# Antibody variants against a winged helix-turn-helix protein

The target is a winged helix-turn-helix domain-containing protein from a Deltaproteobacteria bacterium.

Target sequence: MNLKRAILLEYRRVHDASPAAPYLHARDGLAARLGVAYEALAAHVKELEQGRFLHWKAQDLYKLSPRGLRVTADPTELEREFPEE

Starting antibody Fv, numbered sequentially along each chain: VH: EVQLVQSGAEVKKPGSSVKVSCKASGGSLRIYADSWVRQAPGQGLEWMGVIISHLGPTNYAQKFQGRVTITADESTSTAYMELSSLRSEDTAVYYCARIDLDGDSNSAFDYWGQGTLVTVSS VL: NFMLTQPHSVSESPGKTVTISCTRSSGKIRPDMLQWYQQRPGSAPTTVIYDGSKRASGVPDRFSGSIDSSSNSASLTISGLKTEDEADYYCQSYDDDVNDDVFGGGTKLTVL

Folding the sequences together gives this model.
């Protein structure tokens, strides 16, 4: 499983459901949605933010960046950058 | 423009609790984070914890875990910080500070309340 | 799990330039998570620099912020120093290991 891909797709779902407030807490919200302990997600979330796919706001609260929105909207780009395996 | 107005100074006995309010007025922010920061006399700033307005989650500094409770009432635009089991070393000015989560800055406290002096004396 | 270390005090004469350092103890300093606050006696802090180098609204351009990645530090520089700049200055960042905001210990600037 490519966890970075799963993380980005979950933030895409949050964005699509609430475009005006497309934020999700990584520790509680993201971990619960993916069914994965936050300790397994933390480094991936940090790397996605450093790579400008996620935009950090405060605490553990993130949203998709413009780059994250483009990559999750384009199946070819998503597979190229974050293959399923 | 958002203004944060805090409740007045309080004098408390050791072992009691204090609840400080922080009312926001002016401006309209869709999503924000309200942090509480204290400053003992002659000392630096100490972060205590935060509440995210729209979502309601809290996070507390380890030092205060179990003694601090941060809440918000969105209908009155008021955040609250309650500190229990007060000791003399809890004597400080308590500030609320707000991050605009729709703004361009990351983690900057864009707005500060005027501070509330809490004195804990025997 | 990191600390932000500032000099306890600095002093300089009016018209001169002063630099206040802020060194992160572990992990790489992040420009997009580094702020500077000014606190005058008896007042709440106010933001002067955010995101490492951006001035807050109303802050004079004689205030500037910078990051030196080689020393893992930030600097607040105040040129053309005025007596009204006498205040305490705090840097602040975010610790994503424990999800806490972190303040530096503060620097008292004296203008003589």
């Amino acid at each position: 499983m490519n966890l970075k891909r799963a993380i980005l797709l979950e933030y895409r779902r949050v964005h699509d459901a609430s475009p005006a407030a497309p934020y999700l807490h990584a520790r509680d919200g993201l971990a619960a949605r993916l069914g994965v302990a936050y300790e397994a997600l933390a480094a991936h979330v940090k790397e996605l933010e450093q790579g400008r796919f996620l935009h950090w706001k405060a605490q553990d609260l993130y949203k998709l960046s413009p780059r994250g929105l483009r990559v999750t909207a384009d199946p070819t780009e998503l597979e190229r950058e974050f293959p399923e395996e | 423009e958002v203004q944060l107005v805090q409740s007045g100074a309080e004098v408390k006995k050791p072992g009691s609790s204090v609840k400080v309010s922080c009312k926001a007025s002016g401006g309209s922010l869709r999503i924000y984070a309200d942090s509480w920061v204290r400053q003992a006399p002659g000392q630096g700033l100490e972060w205590m914890g935060v509440i995210i307005s729209h979502l309601g989650p809290t996070n507390y500094a380890q030092k205060f875990q179990g003694r601090v409770t941060i809440t918000a009432d969105e209908s009155t635009s008021t955040a609250y910080m309650e500190l229990s089991s007060l000791r003399s070393e809890d004597t400080a000015v308590y500030y609320c500070a707000r991050i605009d989560l729709d703004g361009d800055s990351n983690s900057a406290f864009d707005y500060w309340g005027q501070g509330t002096l809490v004195t804990v004396s025997s | 799990n990191f600390m932000l270390t500032q000099p306890h005090s600095v002093s300089e004469s009016p018209g001169k330039t002063v630099t206040i350092s802020c060194t992160r103890s572990s992990g790489k300093i992040r420009p997009d998570m580094l702020q500077w606050y000014q606190q005058r006696p008896g007042s709440a802090p106010t933001t002067v620099i955010y995101d490492g180098s951006k001035r807050a609204s109303g802050v004079p351009d004689r205030f500037s912020g910078s990051i030196d990645s080689s020393s893992n530090s930030a600097s607040l520089t105040i040129s053309g120093l005025k007596t009204e700049d006498e205040a305490d200055y705090y840097c602040q960042s975010y610790d994503d290991d424990v999800n806490d905001d972190v303040f530096g210990g503060g620097t008292k600037l004296t203008v003589l």

All structures and binding outcomes here are computed predictions, not measurements.

## Heavy R30Y, heavy N106F and light N99W

Problem: Heavy R30 hydrogen-bonds to the backbone of target A20, heavy N106 rests on target W56, and light N99 grazes target R27, Q59 and D60. What if all three become aromatic?

Solution: The variant is predicted to impair binding, so the starting design remains the baseline. It cannot be placed reliably on the target, leaving the cause unclear.

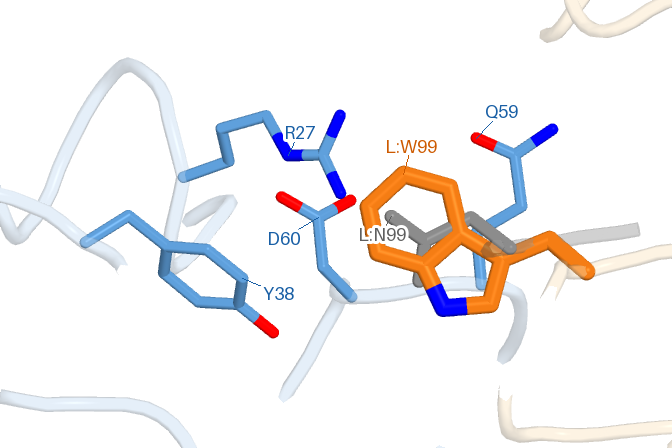
Light N99W near target R27, Y38, Q59 and D60, with the old side chain gray, the new one orange and target residues blue. Each close-up shows one of several predicted models, with close polar atoms joined by dashes; the text follows the consensus of the predictions, so the two can differ.

## Heavy V50S, P57N and D102L

Problem: In CDR-H2, heavy V50 lies against target Q59 and heavy P57 against target H25. Heavy D102 brushes target Y23 and K57. How do serine, asparagine and leucine, respectively, fare?

Solution: Together they are predicted to impair binding severely and are dropped. No dependable pose shows which replacement is responsible.

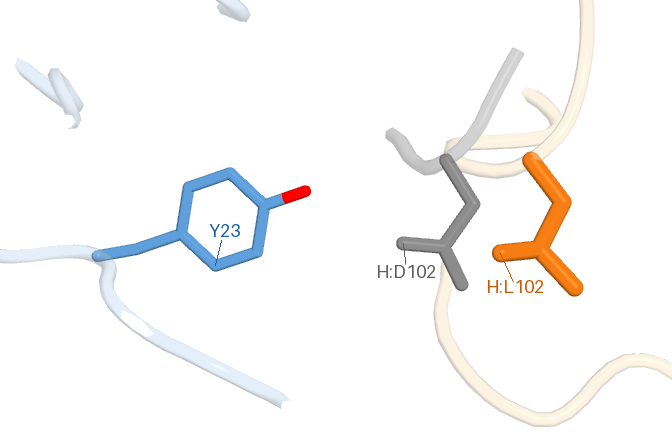
Heavy D102L near target Y23, with the variant laid onto the earlier design's pose.

## Light N99Q

Problem: Light N99, in CDR-L3, only skims target R27, Q59 and D60. Does lengthening it to glutamine matter?

Solution: This replacement is predicted to impair binding, and asparagine stays. The pose is uncertain, but since glutamine retains the amide, the site may prefer a short side chain.

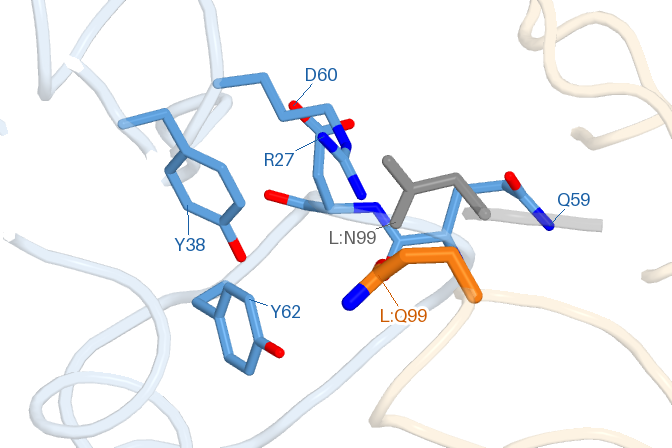
Light N99Q with target R27, Y38, Q59, D60 and Y62.

## Light M33R

Problem: Light M33, in CDR-L1, sits against target W56. What does arginine do here?

Solution: Arginine is predicted to improve binding and joins the baseline. It retains the contact with target W56 and forms a salt bridge to E49 on a target helix, probably because its long stem packs like methionine while its tip supplies positive charge. Hydrogen bonds also appear between heavy S105 and target K57, and between light N99 and the backbone of target D60.

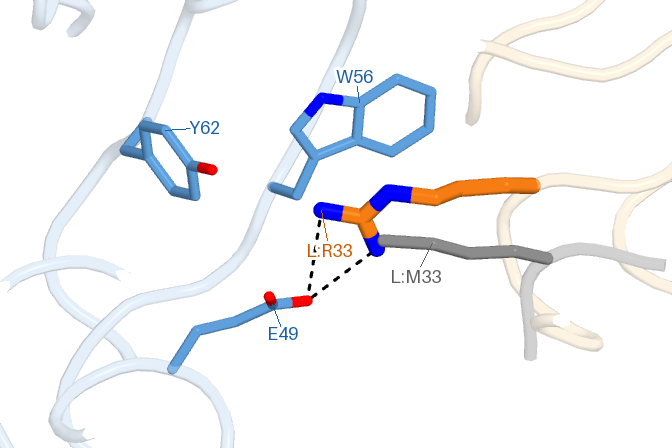
Light M33R with target E49, W56 and Y62.

## Heavy L101Q

Problem: Heavy L101, in CDR-H3, nestles against target Y23 and K57, its backbone hydrogen-bonding to that tyrosine. What follows from glutamine?

Solution: Glutamine is predicted to impair binding greatly, so leucine remains. No reliable pose emerges, though a polar amide plausibly suits the aromatic ring and lysine stem less well than leucine does.

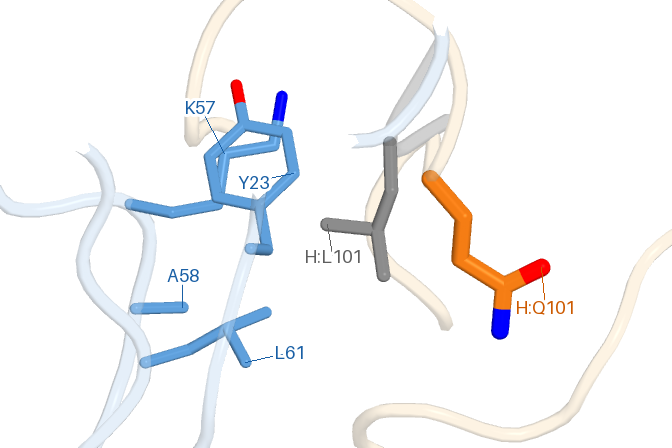
Heavy L101Q with target Y23, K57, A58 and L61.

## Heavy N59S, light R33L and light D97Y

Problem: Heavy N59 hydrogen-bonds to target Q59, light R33 engages target E49 and W56, and the backbone of light D97 bonds to target R27. What do serine, leucine and tyrosine bring?

Solution: The set is predicted to impair binding sharply and is discarded. Its contacts are uncertain. Leucine cannot form a salt bridge and serine may fall short of target Q59, but neither effect is isolated.

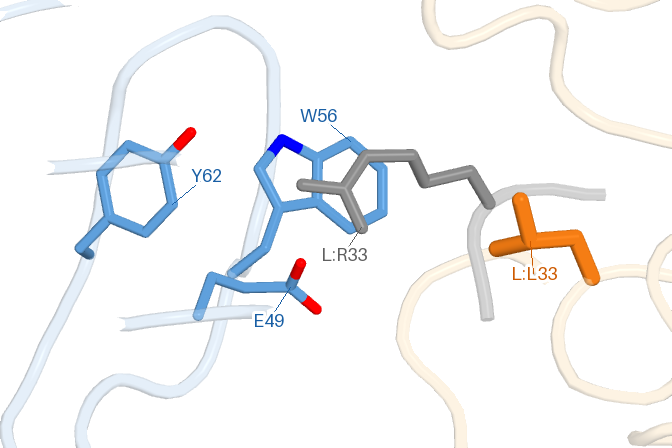
Light R33L with target E49, W56 and Y62.

## Heavy N106L

Problem: In the baseline, heavy N106 of CDR-H3 makes only glancing contact with target K57. How does leucine compare?

Solution: Predicted binding is about the same, and asparagine is retained. Leucine hydrogen-bonds to target K57 through its backbone, so its side chain apparently adds little.

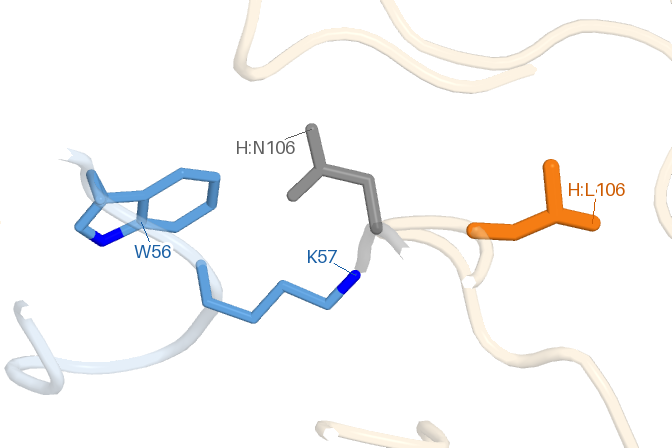
Heavy N106L with target W56 and K57.

## Heavy D104W, light D32R and light V98W

Problem: Heavy D104 forms a salt bridge with target K63, light D32 sits near the similarly charged target E49, and light V98 grazes target R27. What comes of two tryptophans and a charge reversal?

Solution: Predicted binding hardly moves, so the baseline stands. Heavy W104 lies against target H55, K63, S65 and P66, while light W98 remains peripheral. Light R32 pairs with target E49 and bonds to the backbone of target Q50, but presses against the positive target R52. That repulsion and the lost bridge to target K63 may offset the gains.

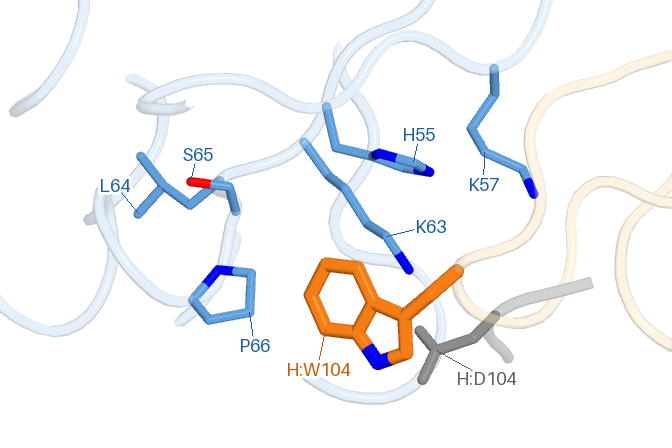
Heavy D104W with target H55, K57, K63, L64, S65 and P66.

## Heavy P57S

Problem: Heavy P57 rests against H25 in a target loop. What happens with serine?

Solution: Serine is predicted to improve binding greatly and enters the baseline. It still touches target H25 and now hydrogen-bonds to it. Heavy R30 and S107 also gain bonds to the target backbone at A20 and K57, respectively. A small hydroxyl group probably suits the histidine ring. Polarity may not suffice, as asparagine here belongs to an earlier, much poorer combination.

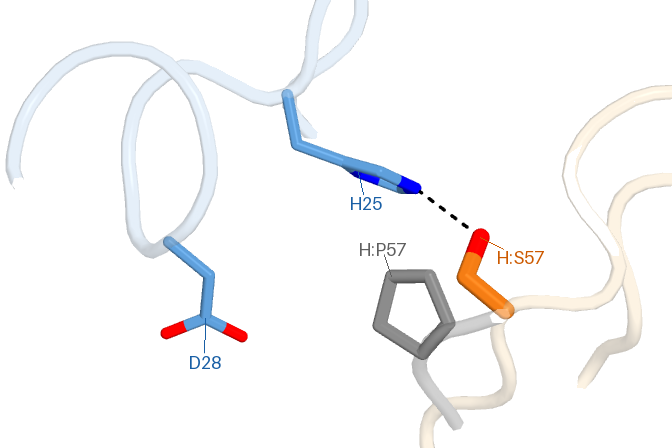
Heavy P57S with target H25 and D28.

## Heavy G103Y, light D32Y and light N99Y

Problem: The backbone of heavy G103 bonds to target K57, and light D32 lies near target E49. Light N99 now contacts target R27 and bonds to the backbone of target D60. What if each becomes tyrosine?

Solution: The tyrosines are predicted to impair binding strongly and are not kept. Light Y32 meets target Q50 and R52, and light Y99 bonds to target R27 and Q59. Heavy Y103, however, loses its bond to target K57, as does heavy S107. Bulk in place of glycine may distort CDR-H3, though enlarging light N99 could also contribute.

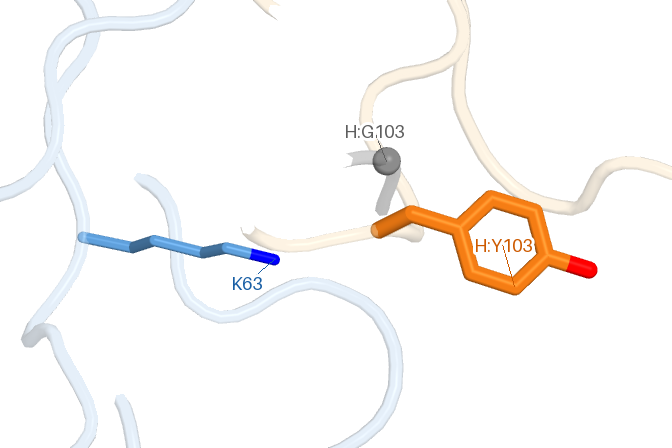
Heavy G103Y near target K63, with the old binder laid onto the new pose.

## Heavy L101W, light V98L and light D101G

Problem: Heavy L101 bonds through its backbone to target Y23, while light V98 and D101 skim target R27 and Q59, respectively. How do tryptophan, leucine and glycine perform?

Solution: They are predicted to impair binding by a wide margin, leaving the baseline in place. Heavy W101 contacts target K57, A58 and L61, but its backbone bond shifts from target Y23 to K57. Neither light replacement holds a lasting contact, and heavy S107 and light Y94 lose bonds to the target backbone. The large indole may displace neighboring loops, although it is not tested alone.

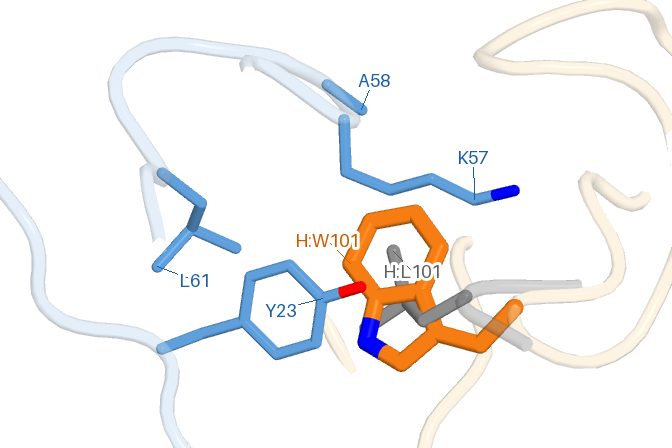
Heavy L101W with target Y23, K57, A58 and L61.

## Heavy H54F

Problem: Heavy H54, in CDR-H2, just reaches target A21. What is the effect of phenylalanine?

Solution: Binding is predicted to stay essentially level, and histidine remains. The phenyl ring settles against target A21, but an alanine probably offers too little surface to matter.

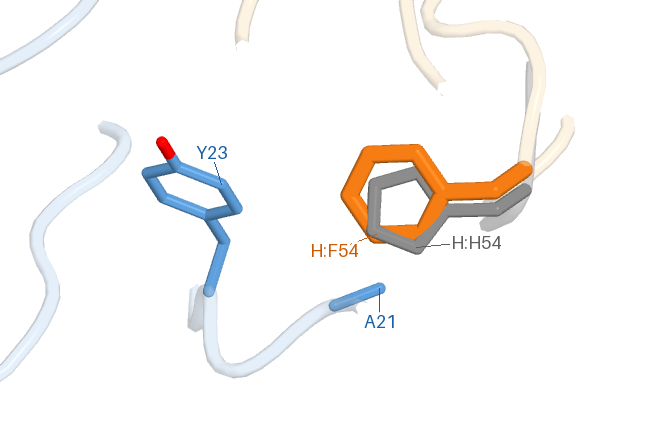
Heavy H54F with target A21 and Y23.

## Heavy G103Q, light R33V and light Y94T

Problem: Heavy G103 bonds to target K57, and light R33 engages target E49 and W56. Light Y94 lies against target W56 and Q59, bonding to the latter's backbone. What do glutamine, valine and threonine do?

Solution: This variant is predicted to impair binding severely and is set aside. Light V33 and T94 still touch target W56 but give up target E49 and Q59, respectively. Heavy Q103 and S107 lack the bonds to target K57. Any of these losses could contribute.

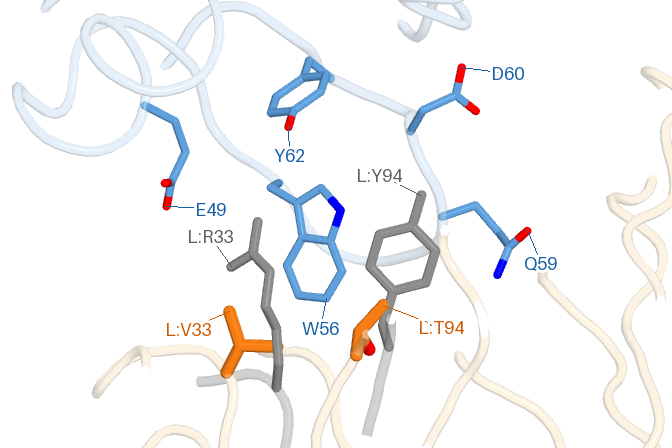
Light Y94T and R33V with target E49, W56, Q59, D60 and Y62.

## Heavy S107G, light R33P and light D96S

Problem: Heavy S107 touches target W56 and A58 and bonds backbone to backbone with target K57. Light R33 engages target E49 and W56, and the backbone of light D96 bonds to target R27. How do glycine, proline and serine compare?

Solution: Little change in binding is predicted, so the baseline holds. Both backbone bonds survive, and light P33 still meets target W56. The light chain's salt bridges to target E49 vanish, but so does its proximity to light D32. That relief, with new bonds from heavy L101 and N106 to target K57, may compensate.

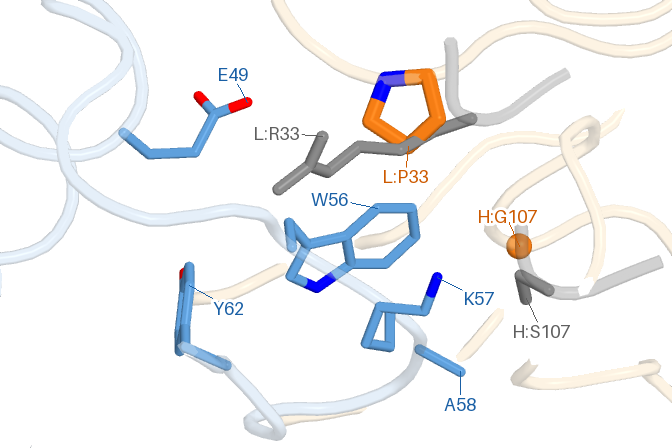
Heavy S107G and light R33P with target E49, W56, K57, A58 and Y62.

## Heavy I31N, heavy S107G and light D100V

Problem: Heavy I31, in CDR-H1, leans on target A21 and Y23. Heavy S107 contacts target W56, K57 and A58, while light D100 has no consistent target partner. What results from asparagine, glycine and valine?

Solution: The combination is predicted to improve binding and becomes the baseline. Heavy N31 preserves the packing and bonds to the backbone of target A20, taking over from heavy R30. Heavy G107 keeps its backbone bond, and light V100 stays unengaged. Heavy L101 gains contacts with target Y23 and K57, and heavy W47 with target Q59. Glycine may help CDR-H3 settle, but no single replacement can be credited.

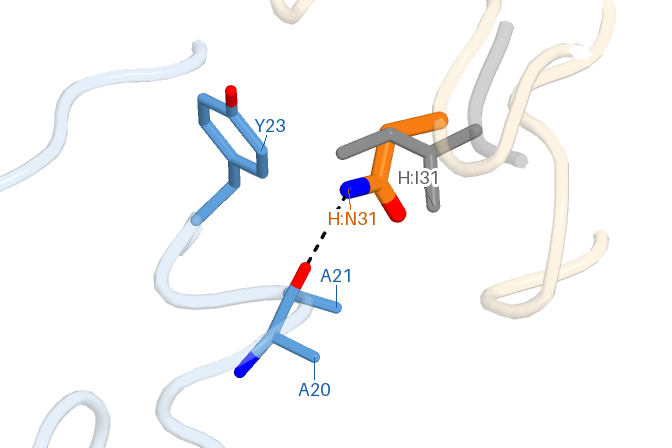
Heavy I31N with target A20, A21 and Y23.

## What the target wants from a binder

The best design carries heavy I31N, P57S and S107G with light M33R and D100V, which together are predicted to improve binding greatly over the start.

Final sequence: VH: EVQLVQSGAEVKKPGSSVKVSCKASGGSLRNYADSWVRQAPGQGLEWMGVIISHLGSTNYAQKFQGRVTITADESTSTAYMELSSLRSEDTAVYYCARIDLDGDSNGAFDYWGQGTLVTVSS VL: NFMLTQPHSVSESPGKTVTISCTRSSGKIRPDRLQWYQQRPGSAPTTVIYDGSKRASGVPDRFSGSIDSSSNSASLTISGLKTEDEADYYCQSYDDDVNVDVFGGGTKLTVL

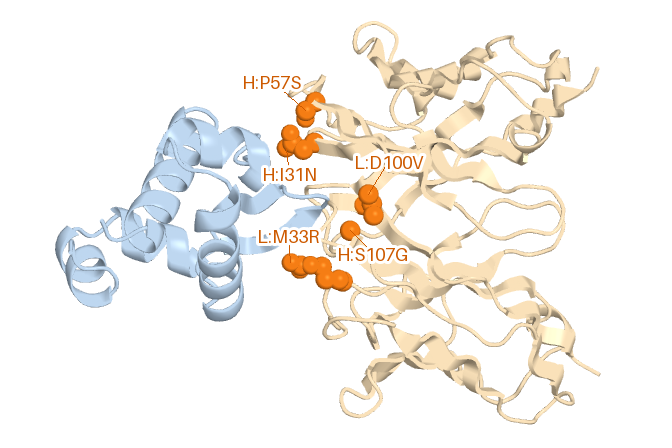
The final complex, with the target pale blue, the binder pale orange and side chains that differ from the start as orange spheres.

The predictions favor a CDR-H3 whose backbone bonds to K57 on the target's strand, with hydrophobic leucine at heavy 101 and probably glycine at heavy 103. Beside the target's loops they favor small hydrogen-bonding residues: most clearly heavy S57 at target H25, and more tentatively heavy N31 at target A20 and heavy N59 at target Q59.

On the light chain, they favor aromatic Y94 against target W56 and Q59, and compact asparagine at position 99. Light R33 usefully spans target W56 and E49, although one combination loses it without predicted cost.

The predictions argue against glutamine at heavy 101 or light 99 and, from combined replacements only, against bulky residues there or at heavy 103. Extra hydrophobic surface at heavy 54, 104 or 106 brings no evident gain in predicted binding.